The target was a GP-PDE domain-containing protein from Rhodobacterales, and the sequence used may cover just one domain of it. Its site was a patch of helices bordered by loops, and the binder was a 112-residue nanobody. Every structure here was predicted and every binding outcome inferred from those predictions, with nothing measured.

Target sequence: MTPSPLPPVFLHVPLAHRGLHDAAQGRIENSASAFAAAIAAGYGIELDVQRSADDVAVVFHDDDMDRLTDATGAFRDRTAAELGRTLLAGGTDTIPTLQEVLALVAGRVPLLIEIKENWNTMQDTDGILEQSVAEALVGYGGPA

Starting nanobody: EVQLVESGGGLVQAGGSLRLSCVASGIDYPPPGAAWYRQPPGNERDWVATIRISSTDYADSVKGRFTVSRDNAKNTLYLQMNSLEPEDTATYYCWDDFNKIWGQGTLVTVSS

The predicted pose of the binder on its target:
């Protein structure tokens, strides 16, 4: 069975990996400010999602908090609410949920969502993520 | 050009309520972070509240009385102020942290 091809919009628009981040300007990877900068520049966005302790899809790359925050320890041990109060070090943004990022982007640019390896235990959310990606791509697929 | 315009200020008796608005123009996406500040007469500008994509924070002096919110469809930031005290008298400014700009301010006067 042939895998579905990427939607054509991904072949024609450059993607900002984890958003258009620039730590010197306070735009941290996978942050709302990095995503806003990508939207302002007309780039698509690649972002990383993983599961919080309470099974919410949250936008963050690492398995541990240590590199990107002042907190330490495993990302997975924290709830979405705890993560949403955690500042990304070097900027003014907190860690967002996927739903919060989808609301920010609102179909303005294409999204490529990378699901981290531990996602396979989140059976109840698979359709939601796929539908959210499809809805964002429809918004971008308008006249360009 | 990105511009912020505050409104909703005025004279109110102690114990009353006001809602301030801050309308952002010149952008077609909601700001990822914004804040309210206030400058009491003869004093420096003080932080009041911050709204981010996933969180809100308040100065201790306003917790439980003030609520920050936003309407992304209208690019508008709100500050609901309840149980106002004379010490809340100030010019209130909104701040767009992404674009690094201030609004012009709106005056709130709380009479005893």
């Amino acid at each position: 069975m042939t895998p579905s091809p990427l939607p054509p919009v991904f072949l024609h628009v450059p993607l900002a990996h984890r958003g258009l981040h620039d730590a010197a300007q306070g735009r941290i990877e996978n942050s709302a400010s990095a995503f806003a900068a990508a939207i302002a520049a007309g780039y698509g966005i690649e972002l990383d999602v993983q599961r919080s302790a309470d099974d919410v899809a949250v936008v963050f790359h690492d398995d541990d908090m240590d590199r990107l925050t002042d907190a330490t320890g495993a990302f997975r041990d924290r709830t979405a609410a705890e993560l949403g109060r955690t500042l990304l070090a070097g900027g003014t943004d907190t860690i967002p949920t996927l739903q919060e990022v989808l609301a920010l982007v609102a179909g303005r640019v294409p999204l490529l969502i990378e699901i981290k390896e531990n996602w396979n235990t989140m059976q109840d959310t698979d359709g939601i993520l796929e539908q959210s990606v499809a809805e964002a791509l429809v918004g971008y697929g308008g006249p360009a | 050009e990105v511009q912020l315009v505050e409104s909703g200020g005025g004279l109110v008796q102690a114990g009353g309520s006001l809602r301030l608005s801050c309308v952002a123009s010149g952008i077609d996406y909601p700001p990822p972070g914004a804040a309210w500040y206030r400058q009491p007469p003869g004093n420096e500008r003080d932080w009041v509240a911050t709204i981010r994509i996933s969180s809100t924070d308040y100065a201790d002096s306003v917790k439980g009385r003030f609520t920050v919110s936003r309407d992304n469809a209208k690019n508008t930031l709100y500050l609901q102020m309840n149980s106002l005290e004379p010490e809340d008298t100030a010019t209130y400014y909104c701040w767009d942290d992404f674009n690094k700009i201030w609004g012009q301010g709106t005056l709130v006067t709380v009479s005893s």

Residues are numbered sequentially along each chain, not by an antibody scheme. The helical part of the target site comprised A32, S33, A36, A37, I39, A40, G84, R85, E100, V101, A103 and L104, and the loops supplied R27, L87, T92, D93, T94, P96 and R108.

In the starting model, the nanobody's CDR1 laid Y29, P30 and P32 across the target helices, while the backbone of its D28 hydrogen-bonded to target R108. From CDR2, R52 bonded to the backbone of target T92, I53 rested among target A32, P96, E100 and L104, and S54 bonded to target G84 and T94. From CDR3, D97 bonded to target T92 and F98 covered target S33, A36 and A37. Each variant was built on the reference, the best design up to that point, and compared with it. Substitutions always refer to the nanobody.

P31L+G33V+S55R ranked far better than the starting design and became the reference. In CDR1, position 31 made no lasting contact as either proline or leucine, but V33 put a side chain against target T92 and D93 where glycine had offered none. In CDR2, S55 had only grazed target G84 and T94, whereas R55 lay against G84 and R85, despite sharing the latter's positive charge. Nanobody R52 also gained contact with target D93, and I53 lost contact with target L104. Fuller packing along this edge of the site may explain the gain, though this variant alone could not assign it to any one substitution.

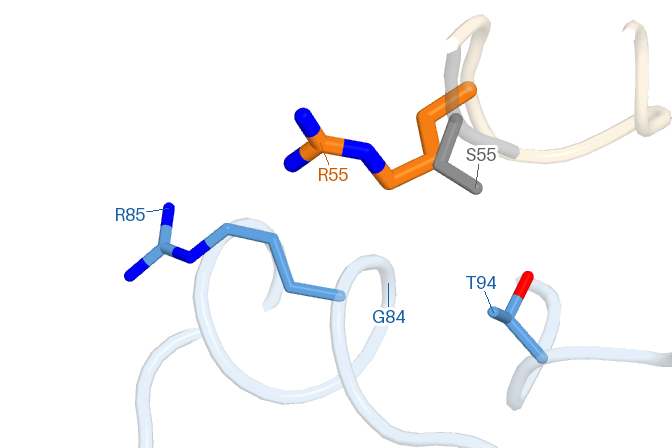
S55R beside target G84, R85 and T94, with the old side chain in gray, the new one in orange and target residues in blue. Each close-up shows one of several predicted models, with close polar atoms joined by dashes; some don't hold up in repeat predictions, and the text doesn't count them.

I53L left the ranking about the same, and the reference kept isoleucine. In CDR2, I53 had touched target A32, P96, E100 and V101, while leucine retained A32 and E100. Its neighbour S54 switched its hydrogen bond from target T94 to E100. This largely nonpolar patch seemed able to accept a side chain of equal size that branched differently.

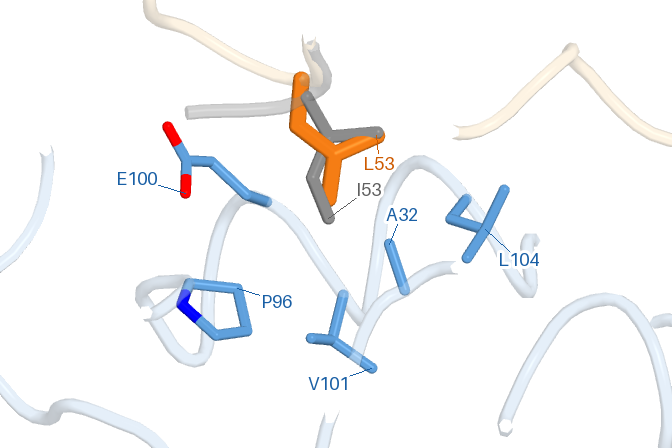
I53L among target A32, P96, E100, V101 and L104.

R55D was predicted to bind far worse. Arginine had packed against target G84 and R85, and with aspartate the nanobody could not be placed reliably on the target. On charge alone, an acid near R85 would look attractive. The result suggested that arginine's reach and packing surface mattered more than pairing opposite charges here.

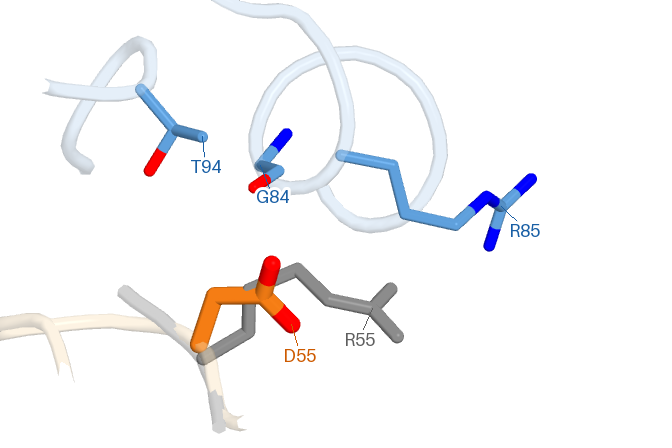
R55D near target G84, R85 and T94.

R52Q+I53L+D97R also ranked far worse, yielding no dependable model of the complex. In the reference, nanobody R52 bonded to the backbone of target T92 and lay along D93 and T94, while D97 in CDR3 bonded to T92 as well. Glutamine shortened and neutralized the first of these side chains, and arginine lengthened the second and reversed its charge. Since I53L had been tolerated alone, suspicion fell on the other two substitutions, but their effects could not be separated.

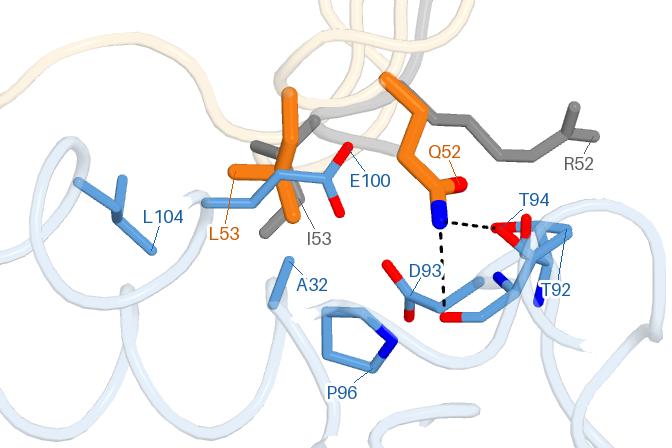
I53L and R52Q with target A32, T92, D93, T94, P96, E100 and L104.

With R52G alone, predicted binding was far worse and the binding position became uncertain. Glycine removed the side chain that had bonded to the backbone of target T92 and packed on D93 and T94. Arginine combines a long stem with a tip rich in hydrogen-bond donors, which suits an exposed loop backbone beside an acidic residue. It appeared to be an anchor for CDR2.

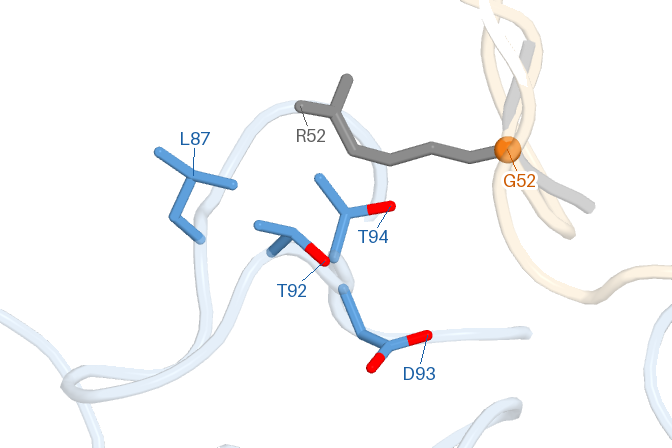
R52G beside target L87, T92, D93 and T94.

D28N ranked better and was carried forward. This CDR1 position made the same backbone hydrogen bond to target R108 before and after, so the contacts did not explain the improvement. Asparagine keeps roughly the shape of aspartate while dropping the charge and adding a hydrogen-bond donor. A negative charge was apparently unnecessary here, even with a target arginine nearby.

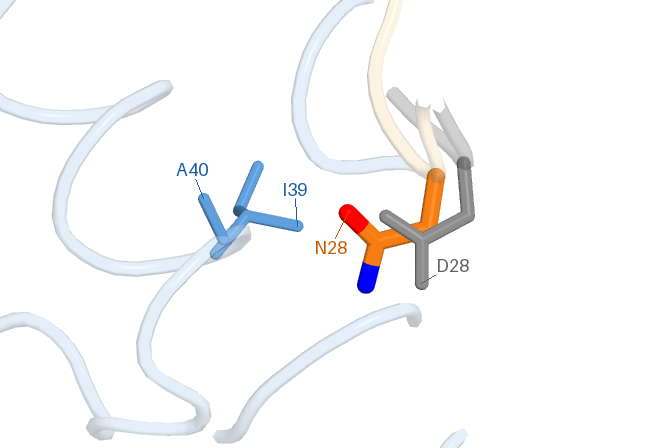
D28N next to target I39 and A40.

Tried on the new reference, I53L again made little difference to the ranking and was not kept. Leucine held on to target A32 and E100 and traded P96 for L104. Nanobody S54 once more moved its hydrogen bond from target T94 to E100, now also packing against E100, and R55 lost contact with T94. These gains and losses seemed to balance.

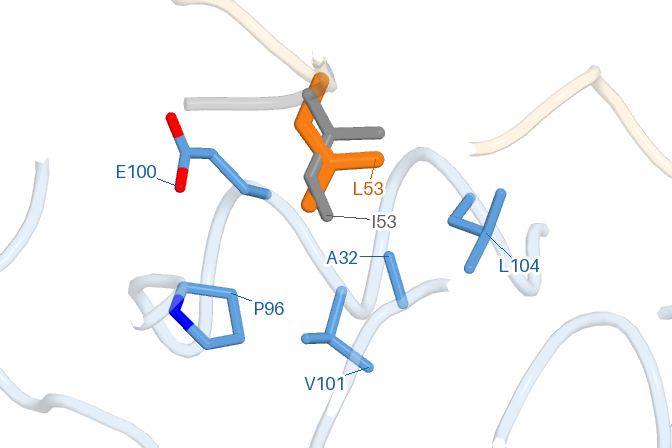
I53L with target A32, P96, E100, V101 and L104 around it.

S54V was predicted to bind worse, so serine stayed. Valine could not make serine's hydrogen bond to target T94 and instead rested against E100. Its CDR2 neighbours lost contacts too, R52 with target D93 and I53 with target A32 and P96. A bulkier, branched side chain here may have nudged the loop out of its close fit.

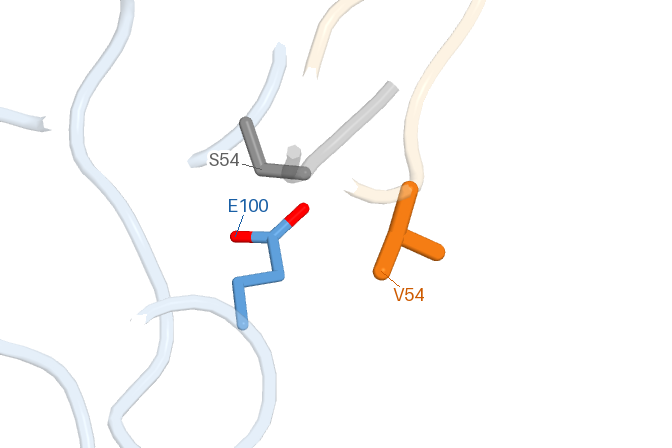
S54V beside target E100.

D97Y ranked far worse, with no well-defined complex. Aspartate had packed against target T92 and hydrogen-bonded to it. Tyrosine can also form hydrogen bonds, but its hydroxyl sits at the far end of a large ring, which probably could not reproduce such a short-range contact.

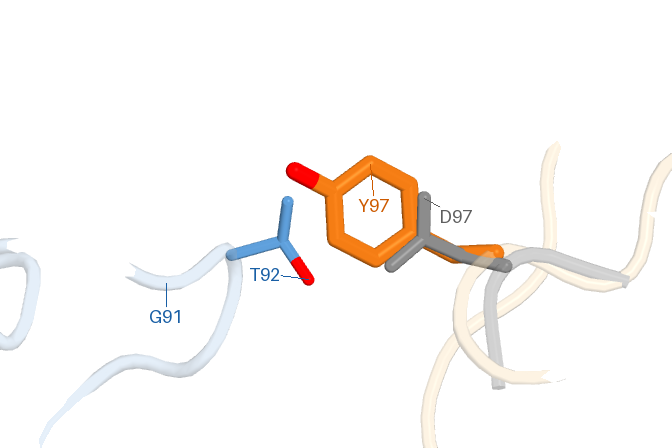
D97Y near target G91 and T92.

S54G improved the ranking and joined the reference. The hydrogen bond to target T94 disappeared, glycine only brushed E100, and nanobody R52 lost contact with target D93, so no added contact accounted for the gain. Valine and glycine had both given up the same bond, with opposite outcomes. This suggested that small size or backbone freedom at position 54 counted for more than the bond did.

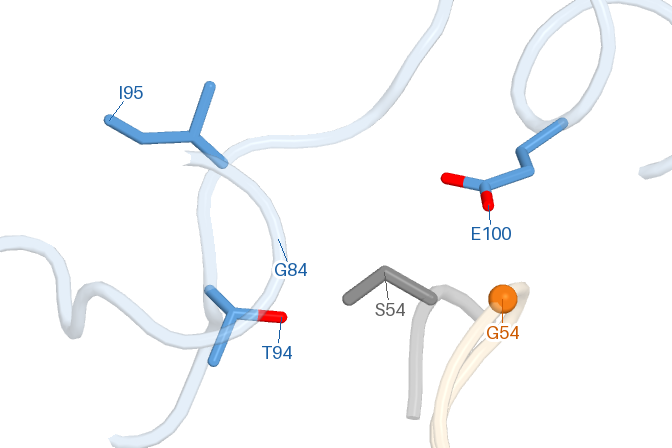
S54G with target G84, T94, I95 and E100.

P32N+V33S+F98S was predicted to bind far worse and gave no trustworthy placement. Nanobody P32 had packed on target A32, S33 and A36, nanobody V33 on target T92 and D93, and F98 in CDR3 on target S33, A36 and A37. Each became a small polar residue. An alanine-rich helix face offers few side-chain partners for hydrogen bonds, so the loss of nonpolar cover was a plausible cause, although no single substitution could be blamed.

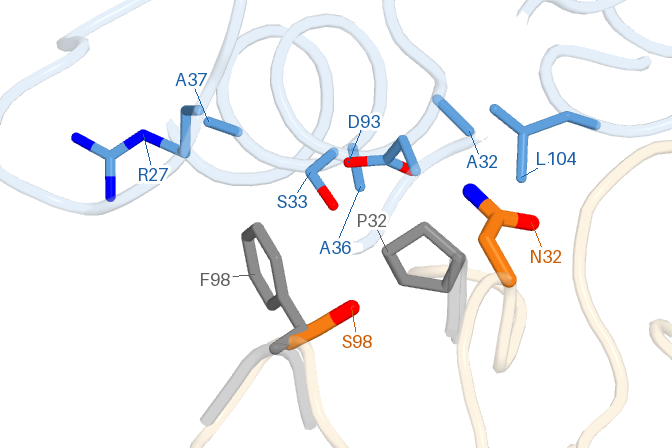
F98S and P32N with target R27, A32, S33, A36, A37, D93 and L104.

For N28F+P32R+G54N the ranking was far worse, and again no convincing complex emerged. By this stage nanobody N28 bonded to the backbone of target I39, as well as to R108 through its own backbone, and a phenylalanine side chain cannot supply such a bond. Arginine put a long, charged group where compact proline had met target A32, S33 and A36. Asparagine returned bulk to position 54, near target E100. Any of these changes could have contributed.

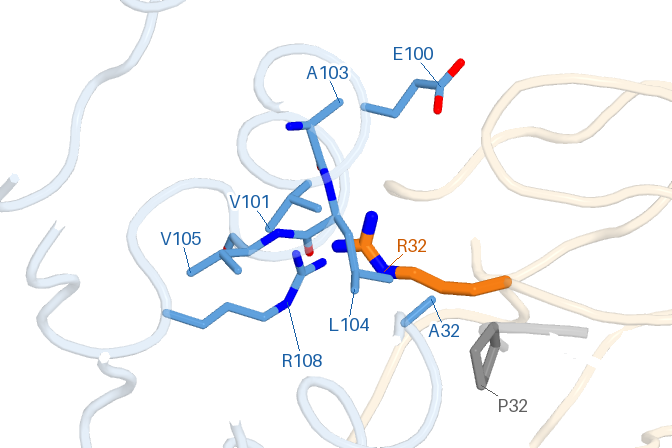
P32R with target A32, E100, V101, A103, L104, V105 and R108.

R55S, which restored the starting residue, ranked far worse and left the complex unresolved. In this reference, arginine packed against target R85 and T94, a span that serine was probably too short to cover. The reversion isolated R55 as important in this background. It also agreed with R55D, since neither short side chain could stand in for arginine, even though both removed the pairing of like charges.

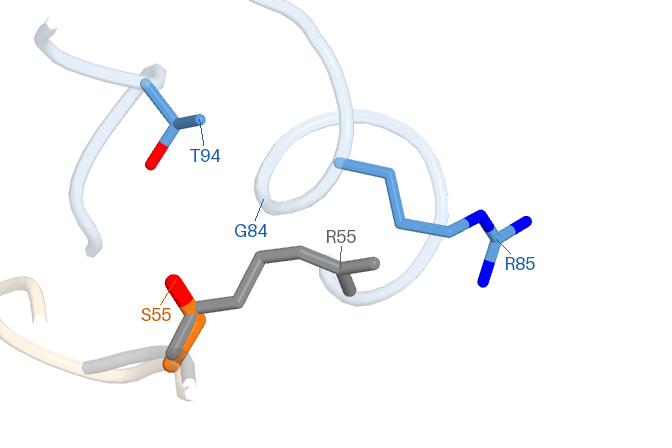
R55S near target G84, R85 and T94.

F98L was predicted to bind about as well as the reference, which retained phenylalanine. Leucine kept the contacts with target S33 and A36 and exchanged A37 for R27, while nanobody I53 lost touch with target L104. An aromatic ring therefore seemed dispensable at this CDR3 position, provided a sizeable hydrophobic side chain still covered the helix.

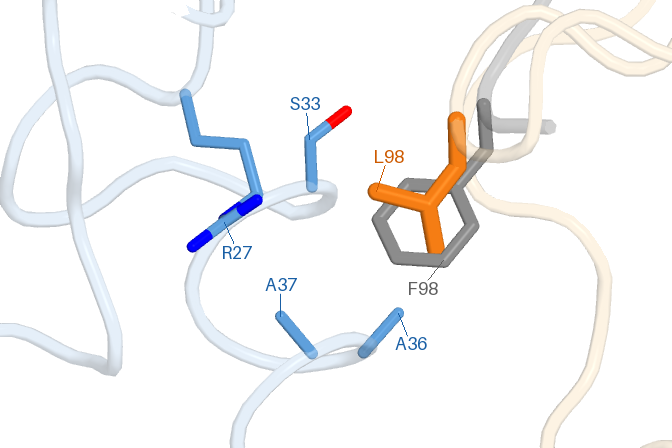
F98L beside target R27, S33, A36 and A37.

I53V ranked far worse, and the nanobody no longer had a reliable position on the target. Isoleucine had reached target A32, E100, V101 and L104. Valine keeps the same branching but is one carbon shorter, whereas the tolerated leucine keeps the size and changes the branching. The comparison suggested that this spot needed enough length and volume to fill the space between the helices.

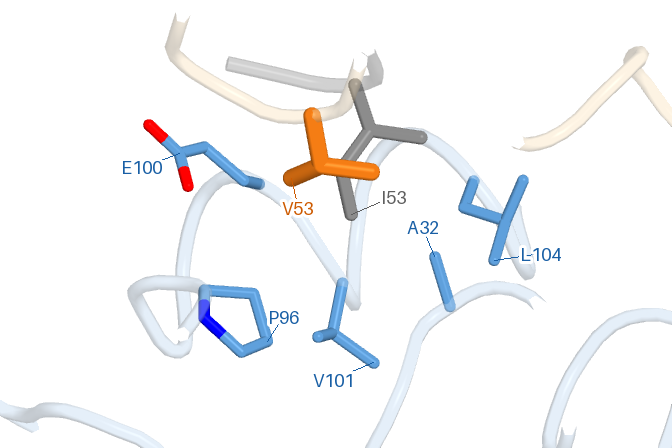
I53V among target A32, P96, E100, V101 and L104.

D97Y, repeated now that the reference carried G54, was again predicted to bind far worse. Aspartate had still been packed and hydrogen-bonded against target T92, and the tyrosine variant had no credible placement. The change in CDR2 had evidently done nothing to accommodate a ring at this CDR3 position.

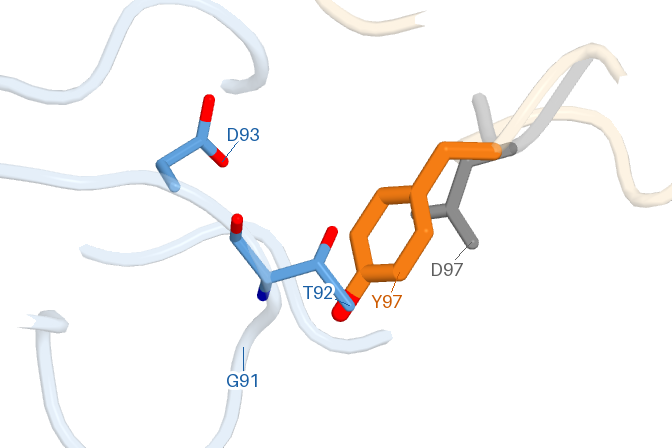
D97Y beside target G91, T92 and D93.

R55W gave a far worse ranking. The nanobody adopted a different pose, with tryptophan against target A80, A81 and T97 in place of arginine's contacts with R85 and T94. Bulk alone was thus no substitute for arginine. Together with the aspartate and serine variants, this pointed to a need for a long, flexible side chain, although a role for the positively charged tip could not be excluded.

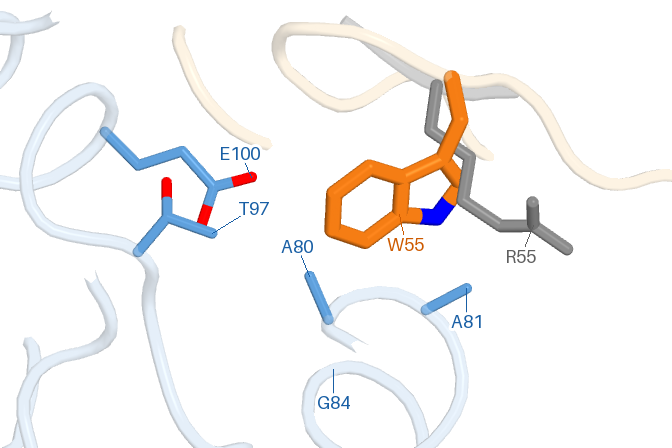
R55W with target A80, A81, G84, T97 and E100.

P30R ranked far worse, with no stable placement predicted. Proline in CDR1 had packed against target L104 and R108. Arginine would bring a positive charge close to R108 and remove proline's restraint on the loop backbone, and either might explain the result. Because like charges had been tolerated at position 55, charge alone was an uncertain explanation.

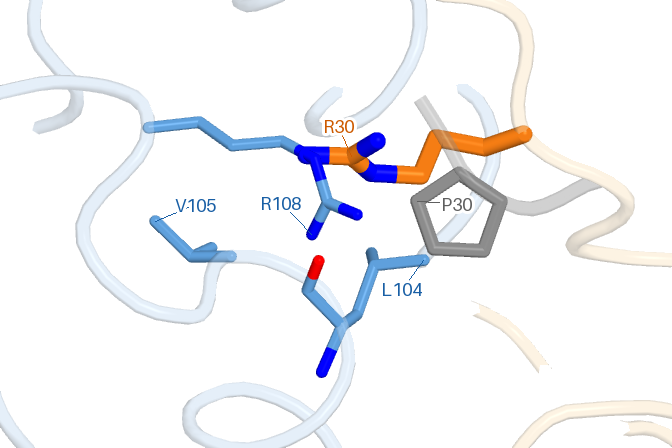
P30R near target L104, V105 and R108.

The best design overall was the reference established by S54G, carrying D28N+P31L+G33V+S54G+S55R. It ranked far better than the starting nanobody, and its interface was predicted with confidence.

Final nanobody: EVQLVESGGGLVQAGGSLRLSCVASGINYPLPVAAWYRQPPGNERDWVATIRIGRTDYADSVKGRFTVSRDNAKNTLYLQMNSLEPEDTATYYCWDDFNKIWGQGTLVTVSS

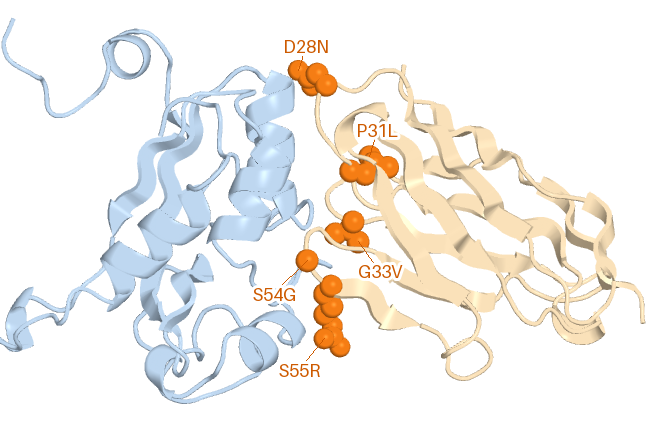
The whole final complex, with the target in pale blue, the nanobody in pale orange and side chains that differ from the start as orange spheres.

Against this target, the predictions favored nonpolar cover over the helices and well-matched polar contacts at the T92 loop. On the helices, nanobody Y29, P30, P32, I53 and F98 carried the packing. Position 53 needed the size of isoleucine or leucine, position 98 accepted phenylalanine or leucine, and proline was preferred to arginine at 30. Y29 was never varied, and P32 was changed only in combinations, so their individual requirements remained open.

At the target loop, the predictions favored nanobody R52 and D97, both bonded to T92, with V33 packed alongside, though V33 was never tested alone. They also favored arginine at 55, reaching target R85 and T94, glycine at 54, and neutral asparagine at 28, near target I39 and R108. The changes to avoid, on these predictions, were removing the side chain at 52, shortening 53, placing valine at 54, putting a short residue or tryptophan at 55, and introducing tyrosine at 97 or arginine at 30. Combinations that replaced nonpolar helix contacts with polar or charged residues also fared poorly, and matching charges by eye was a weak guide to predicted binding.